# Side-chain edits in a minibinder against a Plantactinospora CBM2 protein

The binder covers a surface of strands and adjoining loops on its target, a CBM2 domain-containing protein from Plantactinospora. Exposed hydrophobic and aromatic side chains lie there among arginines and accessible backbone groups. The 94-residue binder meets this surface mainly with its first and fourth helices.

Target sequence, possibly a single domain of the protein: MQPWRRFVGTLLAATGTVALAFAGPAAAAPRASADLAAIACRSEYQLSNVWQGGFTGSVKVTNTGTQPIEDWRLAFDLAPTTARITQAWNGLLISFYAPVRINAPRWAEDLAPGQAHEIGFSGEFVGEQSAVWISNVKLNDTPCSYT

Starting binder sequence: GKFMKILERLAEKFKEEYGKPNGKEEIRRFLKEVEEEIEDPELKRLVREAVEKVLDAFDGYSEEELMRIVNRTAFELYKEAREKGLLSPEDAPQ

In silico complex, binder last:
Amino acid sequence: MQPWRRFVGTLLAATGTVALAFAGPAAAAPRASADLAAIACRSEYQLSNVWQGGFTGSVKVTNTGTQPIEDWRLAFDLAPTTARITQAWNGLLISFYAPVRINAPRWAEDLAPGQAHEIGFSGEFVGEQSAVWISNVKLNDTPCSYT
Amino acid sequence: GKFMKILERLAEKFKEEYGKPNGKEEIRRFLKEVEEEIEDPELKRLVREAVEKVLDAFDGYSEEELMRIVNRTAFELYKEAREKGLLSPEDAPQ
Repeated sequence: MQPWRRFVGTLLAATGTVALAFAGPAAAAPRASADLAAIACRSEYQLSNVWQGGFTGSVKVTNTGTQPIEDWRLAFDLAPTTARITQAWNGLLISFYAPVRINAPRWAEDLAPGQAHEIGFSGEFVGEQSAVWISNVKLNDTPCSYT
Repeated sequence: GKFMKILERLAEKFKEEYGKPNGKEEIRRFLKEVEEEIEDPELKRLVREAVEKVLDAFDGYSEEELMRIVNRTAFELYKEAREKGLLSPEDAPQ
């Protein structure tokens, strides 16, 4: 096993237990109107830990559309504005902030309809904060709904 | 700002070239283009040194490991450049 696989297990994002029921079809409607959502996504953010000047968290994105999301590109804003993401797991960090950009790794390039993927990250901030959160989550430029 | 965009472009280039036989050569060629966009000689040197440091590790890691090295190196470069007053205000927000 390669050493880099250990980061998957040590991402506190792995403890970001998705107690979320997948949206098995809670609203069992046939998806005629969902044909308008060929590309759609849902996101769930978890802040795993915060300490002085640092944090870890994760976001789980789910393809809620009818078409594959290929070569996904995740983008979001951070709060507070002093926050930066400096490392990522299960995703390739491109931009630290405004917006943060994380691209798909080769082993998880695509999200099939209904498929979810959890991206972990760590970062820094200035000042005293008890929380860091994200907003304006987009996957391939499509705004995601929030859970 | 312009410098943060340069860092993004470099990260994307490392991702693009990972695993390719000519990847390091292409990244060095791209670095020459980026250097022409940097006016400050010390900032140019810091960028070059950071890129060459990552290139020394280019072939020894998985895609995710390499990109984490890229990210760590880029953030340390950003912090050093900010500390030395080499960044314009739009690249040093907050």

All structures and binding effects here are computed, not measured, and may be mistaken. Each variant carries one edit to the incumbent, the best design so far, and is compared with it.

## Helix 4 and the face it covers

The first variant changes binder phenylalanine 75 to tyrosine. The phenyl ring lies against target Arg84, Thr86, Phe96 and Glu124. Relative to the incumbent, predicted binding deteriorates. The tyrosine keeps most of these contacts and hydrogen-bonds to Glu124, while binder Tyr78 reaches target Phe96. The new bond may not repay the cost of drawing a hydroxyl out of water.

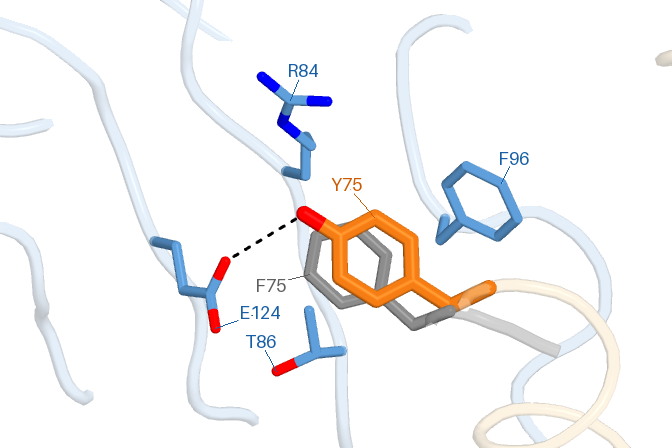
Binder phenylalanine 75 to tyrosine beside target Arg84, Thr86, Phe96 and Glu124, with the old side chain gray, the new one orange and target residues blue. Throughout, dashed lines are the polar contacts of just the one model drawn; only those that persist from model to model count as bonds in the text.

Changing phenylalanine 75 to valine replaces the same ring with a short, branched group. Applied to this binder, the edit is predicted to be highly detrimental, and no reliable bound arrangement emerges. Taken with the tyrosine result, this suggests a site suited to a large, wholly nonpolar ring. Phe75 stays.

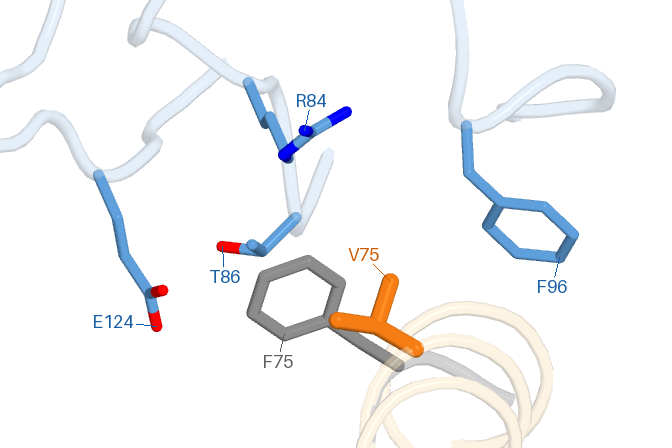
Binder phenylalanine 75 to valine, with target Arg84, Thr86, Phe96 and Glu124.

The next edit is glutamate 63 to alanine. This binder glutamate rests against target Leu92 and Arg106, forming a salt bridge with the arginine and a hydrogen bond to its backbone. According to the model, the edit likely diminishes binding sharply. The binder's placement becomes uncertain, plausibly because a methyl group can supply neither polar interaction.

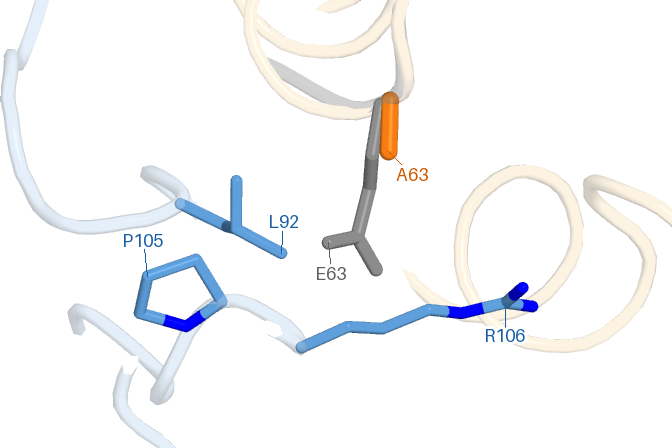
Binder glutamate 63 to alanine, with target Leu92, Pro105 and Arg106.

Binder methionine 67, which leans on target Leu92, is changed to tryptophan. The computed result is a large loss of binding relative to the incumbent, with no dependable model of the complex. A flexible methionine can mold itself around a leucine, whereas the broad, rigid indole probably lacks room.

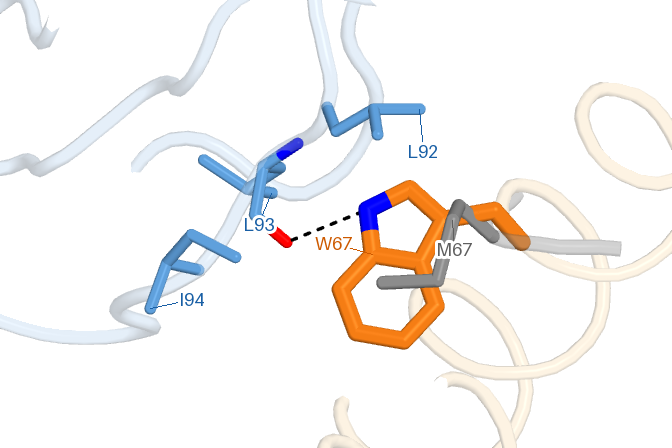
Binder methionine 67 to tryptophan, with target Leu92, Leu93 and Ile94.

Arginine 68 to histidine alters a binder side chain that lies against target Trp89. Predicted binding deteriorates severely, and the model cannot place the binder with confidence. Arginine offers an aromatic ring both a long aliphatic stem and a positive charge. The shorter, mostly neutral histidine may be a poor substitute on both counts.

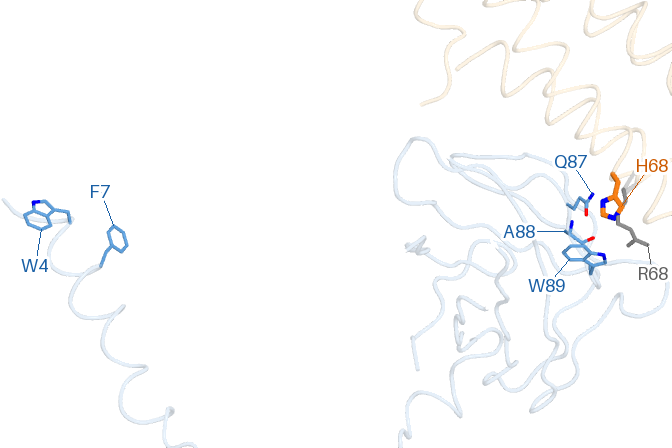
Binder arginine 68 to histidine, with target Trp4, Phe7, Gln87, Ala88 and Trp89.

## Helix 1 beside the target strand

Glutamate 8 to arginine reverses the charge of a binder residue that contacts and hydrogen-bonds to target Ser95 and forms a salt bridge with target Arg101. The edit is predicted to be strongly detrimental to binding. The bound geometry is no longer well defined, probably because attraction to Arg101 turns into repulsion.

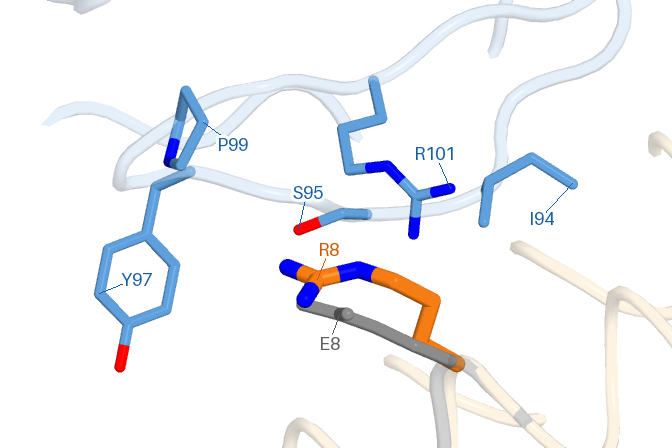
Binder glutamate 8 to arginine, with target Ile94, Ser95, Tyr97 and Arg101.

Binder alanine 11, whose methyl group meets target Ile94, is changed to tryptophan. The model indicates that this likely diminishes binding. The indole touches target Ile94, Ser95 and Phe96. Binder Leu7 also reaches Phe96, and binder Arg68 hydrogen-bonds to the backbone of target Ala88. These added contacts do not explain the loss, although the bulk may disturb a close fit. The starting design remains the incumbent.

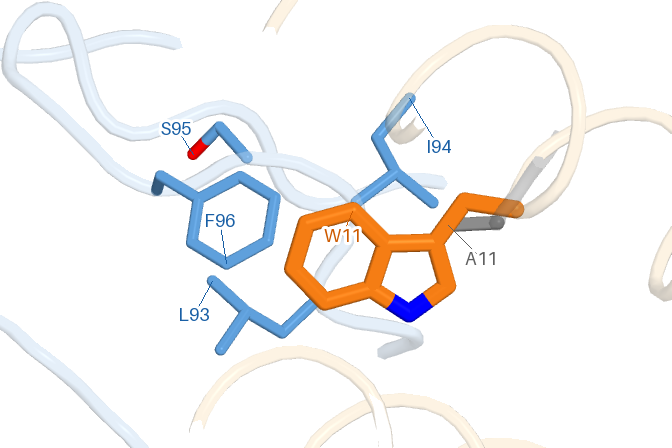
Binder alanine 11 to tryptophan, with target Leu93, Ile94, Ser95 and Phe96.

## The rim near target Phe96

Tyrosine 78 to tryptophan enlarges a binder residue that only grazes target Arg84. When binding is computed for this variant, the result is a gain over the incumbent. The indole settles against target Phe96, suggesting that the larger ring covers nonpolar surface the tyrosine misses. Trp78 is carried forward.

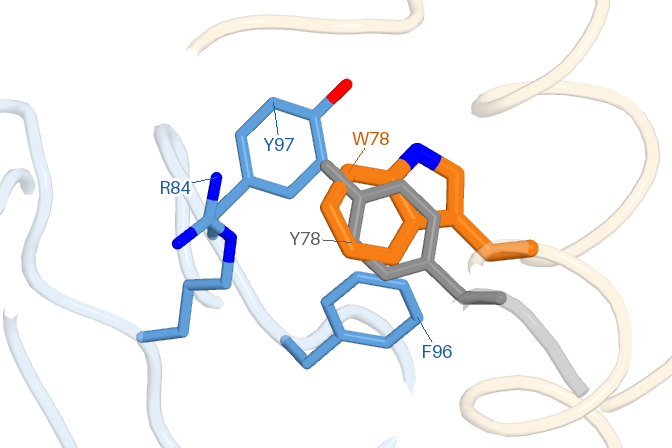
Binder tyrosine 78 to tryptophan, with target Arg84, Phe96 and Tyr97.

Tryptophan 78 to aspartate then replaces the ring on target Phe96 with a small acid. Relative to the new incumbent, predicted binding deteriorates. The aspartate makes no persistent contact with the target, even with Arg84 nearby, and binder Glu8 loses a contact with target Ile94. Aromatic area appears more useful here than negative charge, and Trp78 is retained.

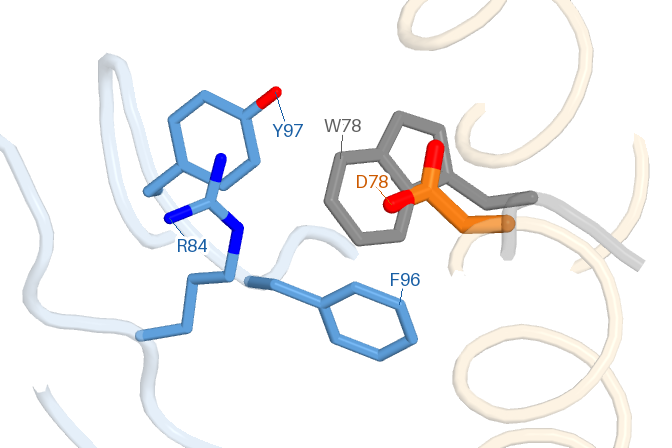
Binder tryptophan 78 to aspartate, with target Arg84, Phe96 and Tyr97.

## The Arg106 loop and the target backbone

Tyrosine 18 to leucine falls in a binder loop, where the residue lies against target Arg106 and hydrogen-bonds to it through the binder's backbone. The edit is predicted to be very detrimental to binding. The hydrogen bond survives, but the packing against Arg106 disappears, as does that of binder Glu64 against target Leu92. Binder Phe75 and Trp78 reach target Val126, and binder Gln94 bonds to target Thr81, without compensating. An aromatic face probably suits the arginine's flat, charged group in a way leucine cannot.

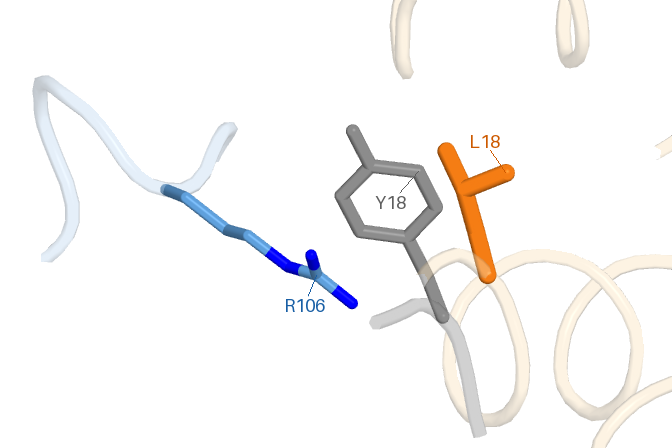
Binder tyrosine 18 to leucine, with target Arg106.

Binder asparagine 71 touches target Leu93 and hydrogen-bonds to its backbone. The model suggests that changing asparagine 71 to glutamate likely diminishes binding greatly, and it finds no convincing docked arrangement. Glutamate is longer and, unlike an amide, normally cannot donate a hydrogen bond. Its charge may also be costly to bury against the strand.

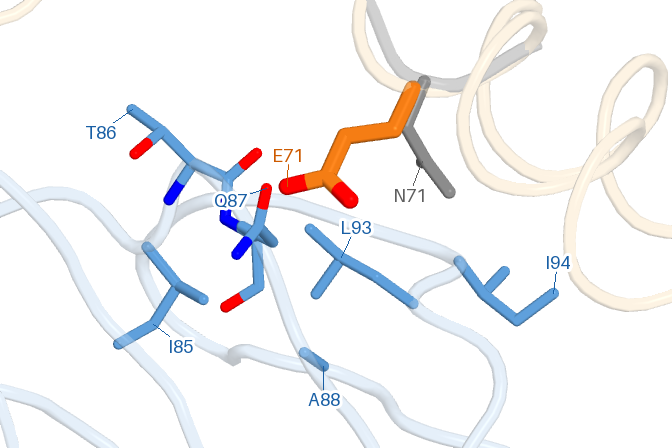
Binder asparagine 71 to glutamate, with target Thr86, Ala88, Leu93 and Ile94.

Glutamate 63 to threonine revisits the binder acid that pairs with target Arg106 and touches target Leu92. The computed result is a large loss of binding against the incumbent, and the complex is poorly determined. Threonine is polar but, like alanine, short and uncharged. Both variants point to a need for glutamate's reach, its charge, or both.

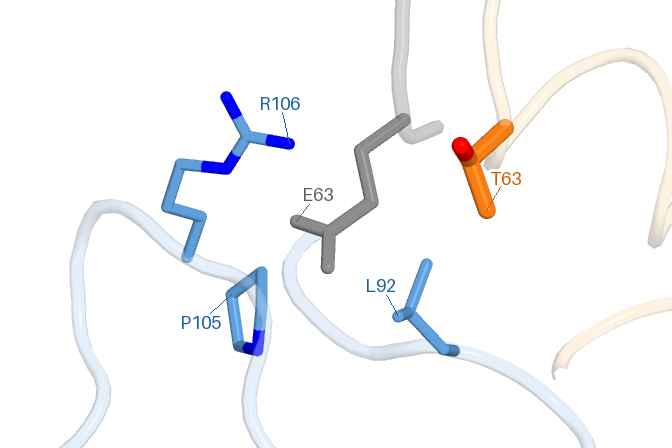
Binder glutamate 63 to threonine, with target Leu92, Pro105 and Arg106.

## The middle of helix 4

Alanine 74 to phenylalanine adds a ring at a binder position that just brushes target Phe96. Relative to the incumbent, predicted binding improves. The ring's contact with Phe96 is still marginal in this variant, while binder Arg68 gains a hydrogen bond to the backbone of target Ala88. Direct contacts offer little explanation, though the ring may help seat the helix. Phe74 joins Trp78 in the incumbent.

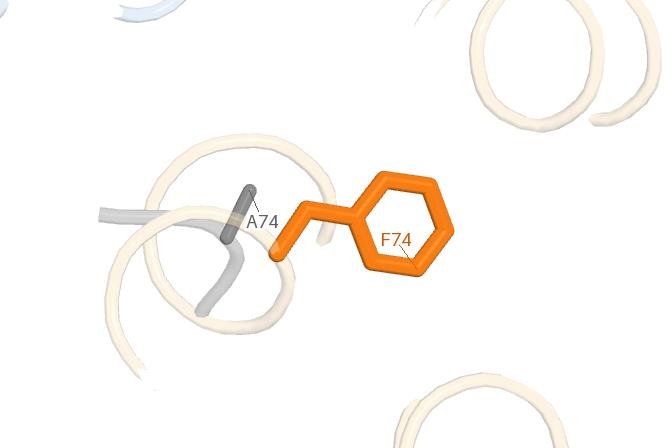
Binder alanine 74 to phenylalanine, with no target residue close enough to be drawn.

Valine 70 to arginine alters a binder residue with no lasting target contact. Applied to this binder, the edit is predicted to be severely detrimental, leaving no trustworthy binding geometry. No lost contact accounts for this. A long, charged side chain may disrupt the binder's own packing or crowd the neighboring target strand.

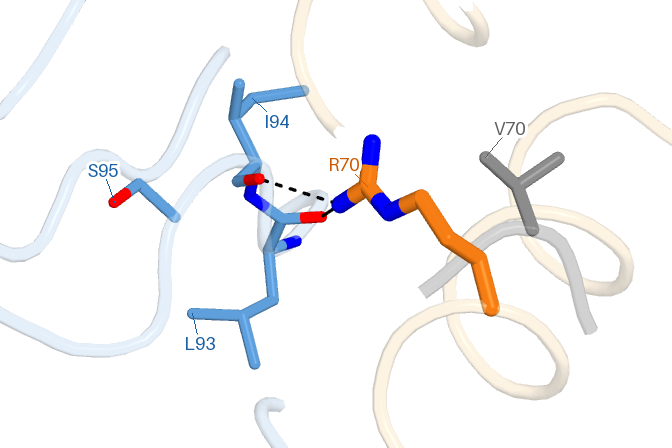
Binder valine 70 to arginine, with target Leu93, Ile94 and Ser95.

Asparagine 71 to valine removes a binder amide that, in the current incumbent, touches target Leu93 and hydrogen-bonds to the backbone of target Ser95. By the model's account, the edit likely weakens binding substantially, and the binder's position is unresolved. Valine is close in size but its side chain cannot hydrogen-bond. With the glutamate result, this suggests that the strand favors a compact, neutral, polar partner.

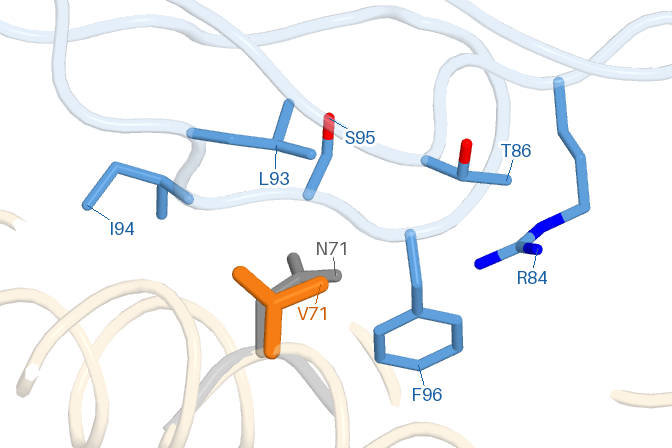
Binder asparagine 71 to valine, with target Leu93, Ile94, Ser95 and Phe96.

## Around target Ile94 and Trp107

Binder glutamate 12 lies against target Ile94 and forms a salt bridge with target Arg101. For glutamate 12 to methionine, the computed result is a gain in binding over the incumbent. The methionine keeps the Ile94 contact and gives up the salt bridge, while binder Glu8 loses its contact with Ile94. A nonpolar chain probably covers the isoleucine better, and Glu8 remains available to pair with Arg101. Met12 is carried forward.

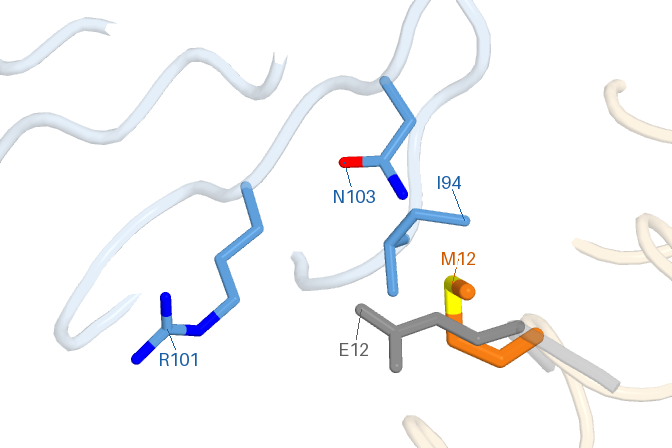
Binder glutamate 12 to methionine, with target Ile94, Arg101 and Asn103.

Glutamate 64 to proline replaces a binder residue that hydrogen-bonds to target Trp107 and the backbone of target Asn90, and contacts target Leu92 and Pro105. Predicted binding deteriorates steeply relative to the incumbent. The proline only skims Leu92 and Trp107. Binder Glu8 also loses its hold on target Ser95, and binder Arg68 its bond to target Ala88. Losing the carboxylate, perhaps with some distortion of the helix, appears to loosen the wider interface.

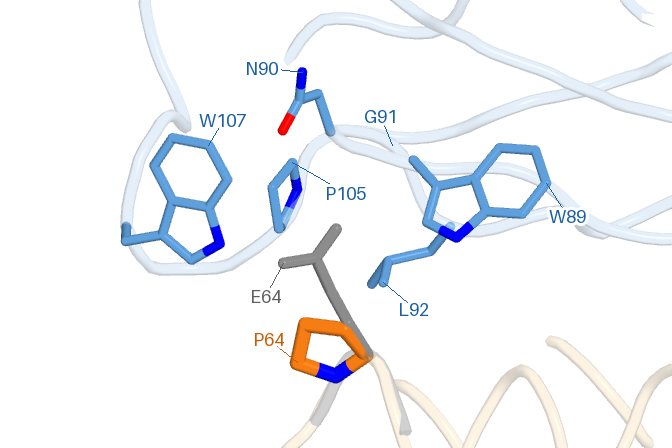
Binder glutamate 64 to proline, with target Asn90, Leu92, Pro105 and Trp107.

## The resulting complex

The best design overall combines tyrosine 78 to tryptophan, alanine 74 to phenylalanine and glutamate 12 to methionine. It is predicted to bind far better than the starting design, with a confidently modelled interface.

Its sequence: GKFMKILERLAMKFKEEYGKPNGKEEIRRFLKEVEEEIEDPELKRLVREAVEKVLDAFDGYSEEELMRIVNRTFFELWKEAREKGLLSPEDAPQ

In this complex binder Phe74 does rest against target Phe96, whereas Trp78 is no longer among the steady contacts, so the two rings' separate roles remain uncertain. At the binder's tail, Gln94 makes a backbone hydrogen bond to target Arg84 and touches target Val126.

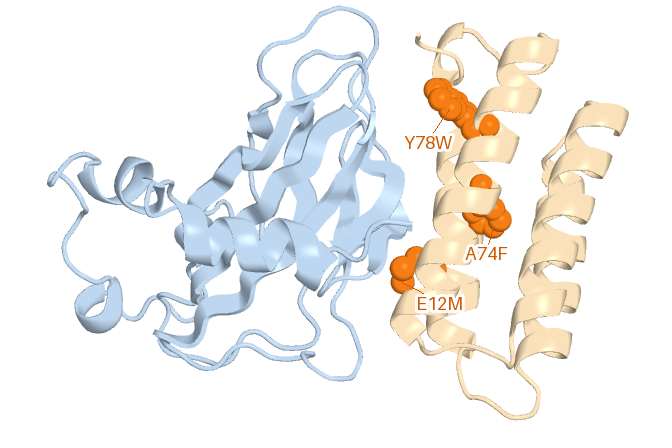
The whole final complex, with the target pale blue, the binder pale orange and the side chains that differ from the start as orange spheres.

## What this target wants from a binder

The predictions favor a fourth helix with closely matched side chains. Binder Glu63 supplies a long acid for target Arg106, and Glu64 accepts hydrogen bonds from target Trp107 and the Asn90 backbone. Flexible Met67 fits target Leu92, Arg68 lies along target Trp89, and the small amide of Asn71 meets the strand backbone. Around target Phe96, aromatic rings are favored: phenylalanine at binder positions 74 and 75, and tryptophan at 78.

Elsewhere on the binder, the predictions favor an acid at position 8 for target Arg101, a small residue at 11 and methionine at 12 over target Ile94, and an aromatic ring at 18 against target Arg106.

They disfavor tryptophan at binder positions 11 and 67, arginine at 8 and 70, short replacements at 63 and 68, leucine at 18 and proline at 64. Glutamate or valine at 71, tyrosine or valine at 75, and aspartate at 78 also fare poorly. Extra contacts alone do not ensure better predicted binding, and a salt bridge can be worth trading for nonpolar cover beside a hydrophobic target residue.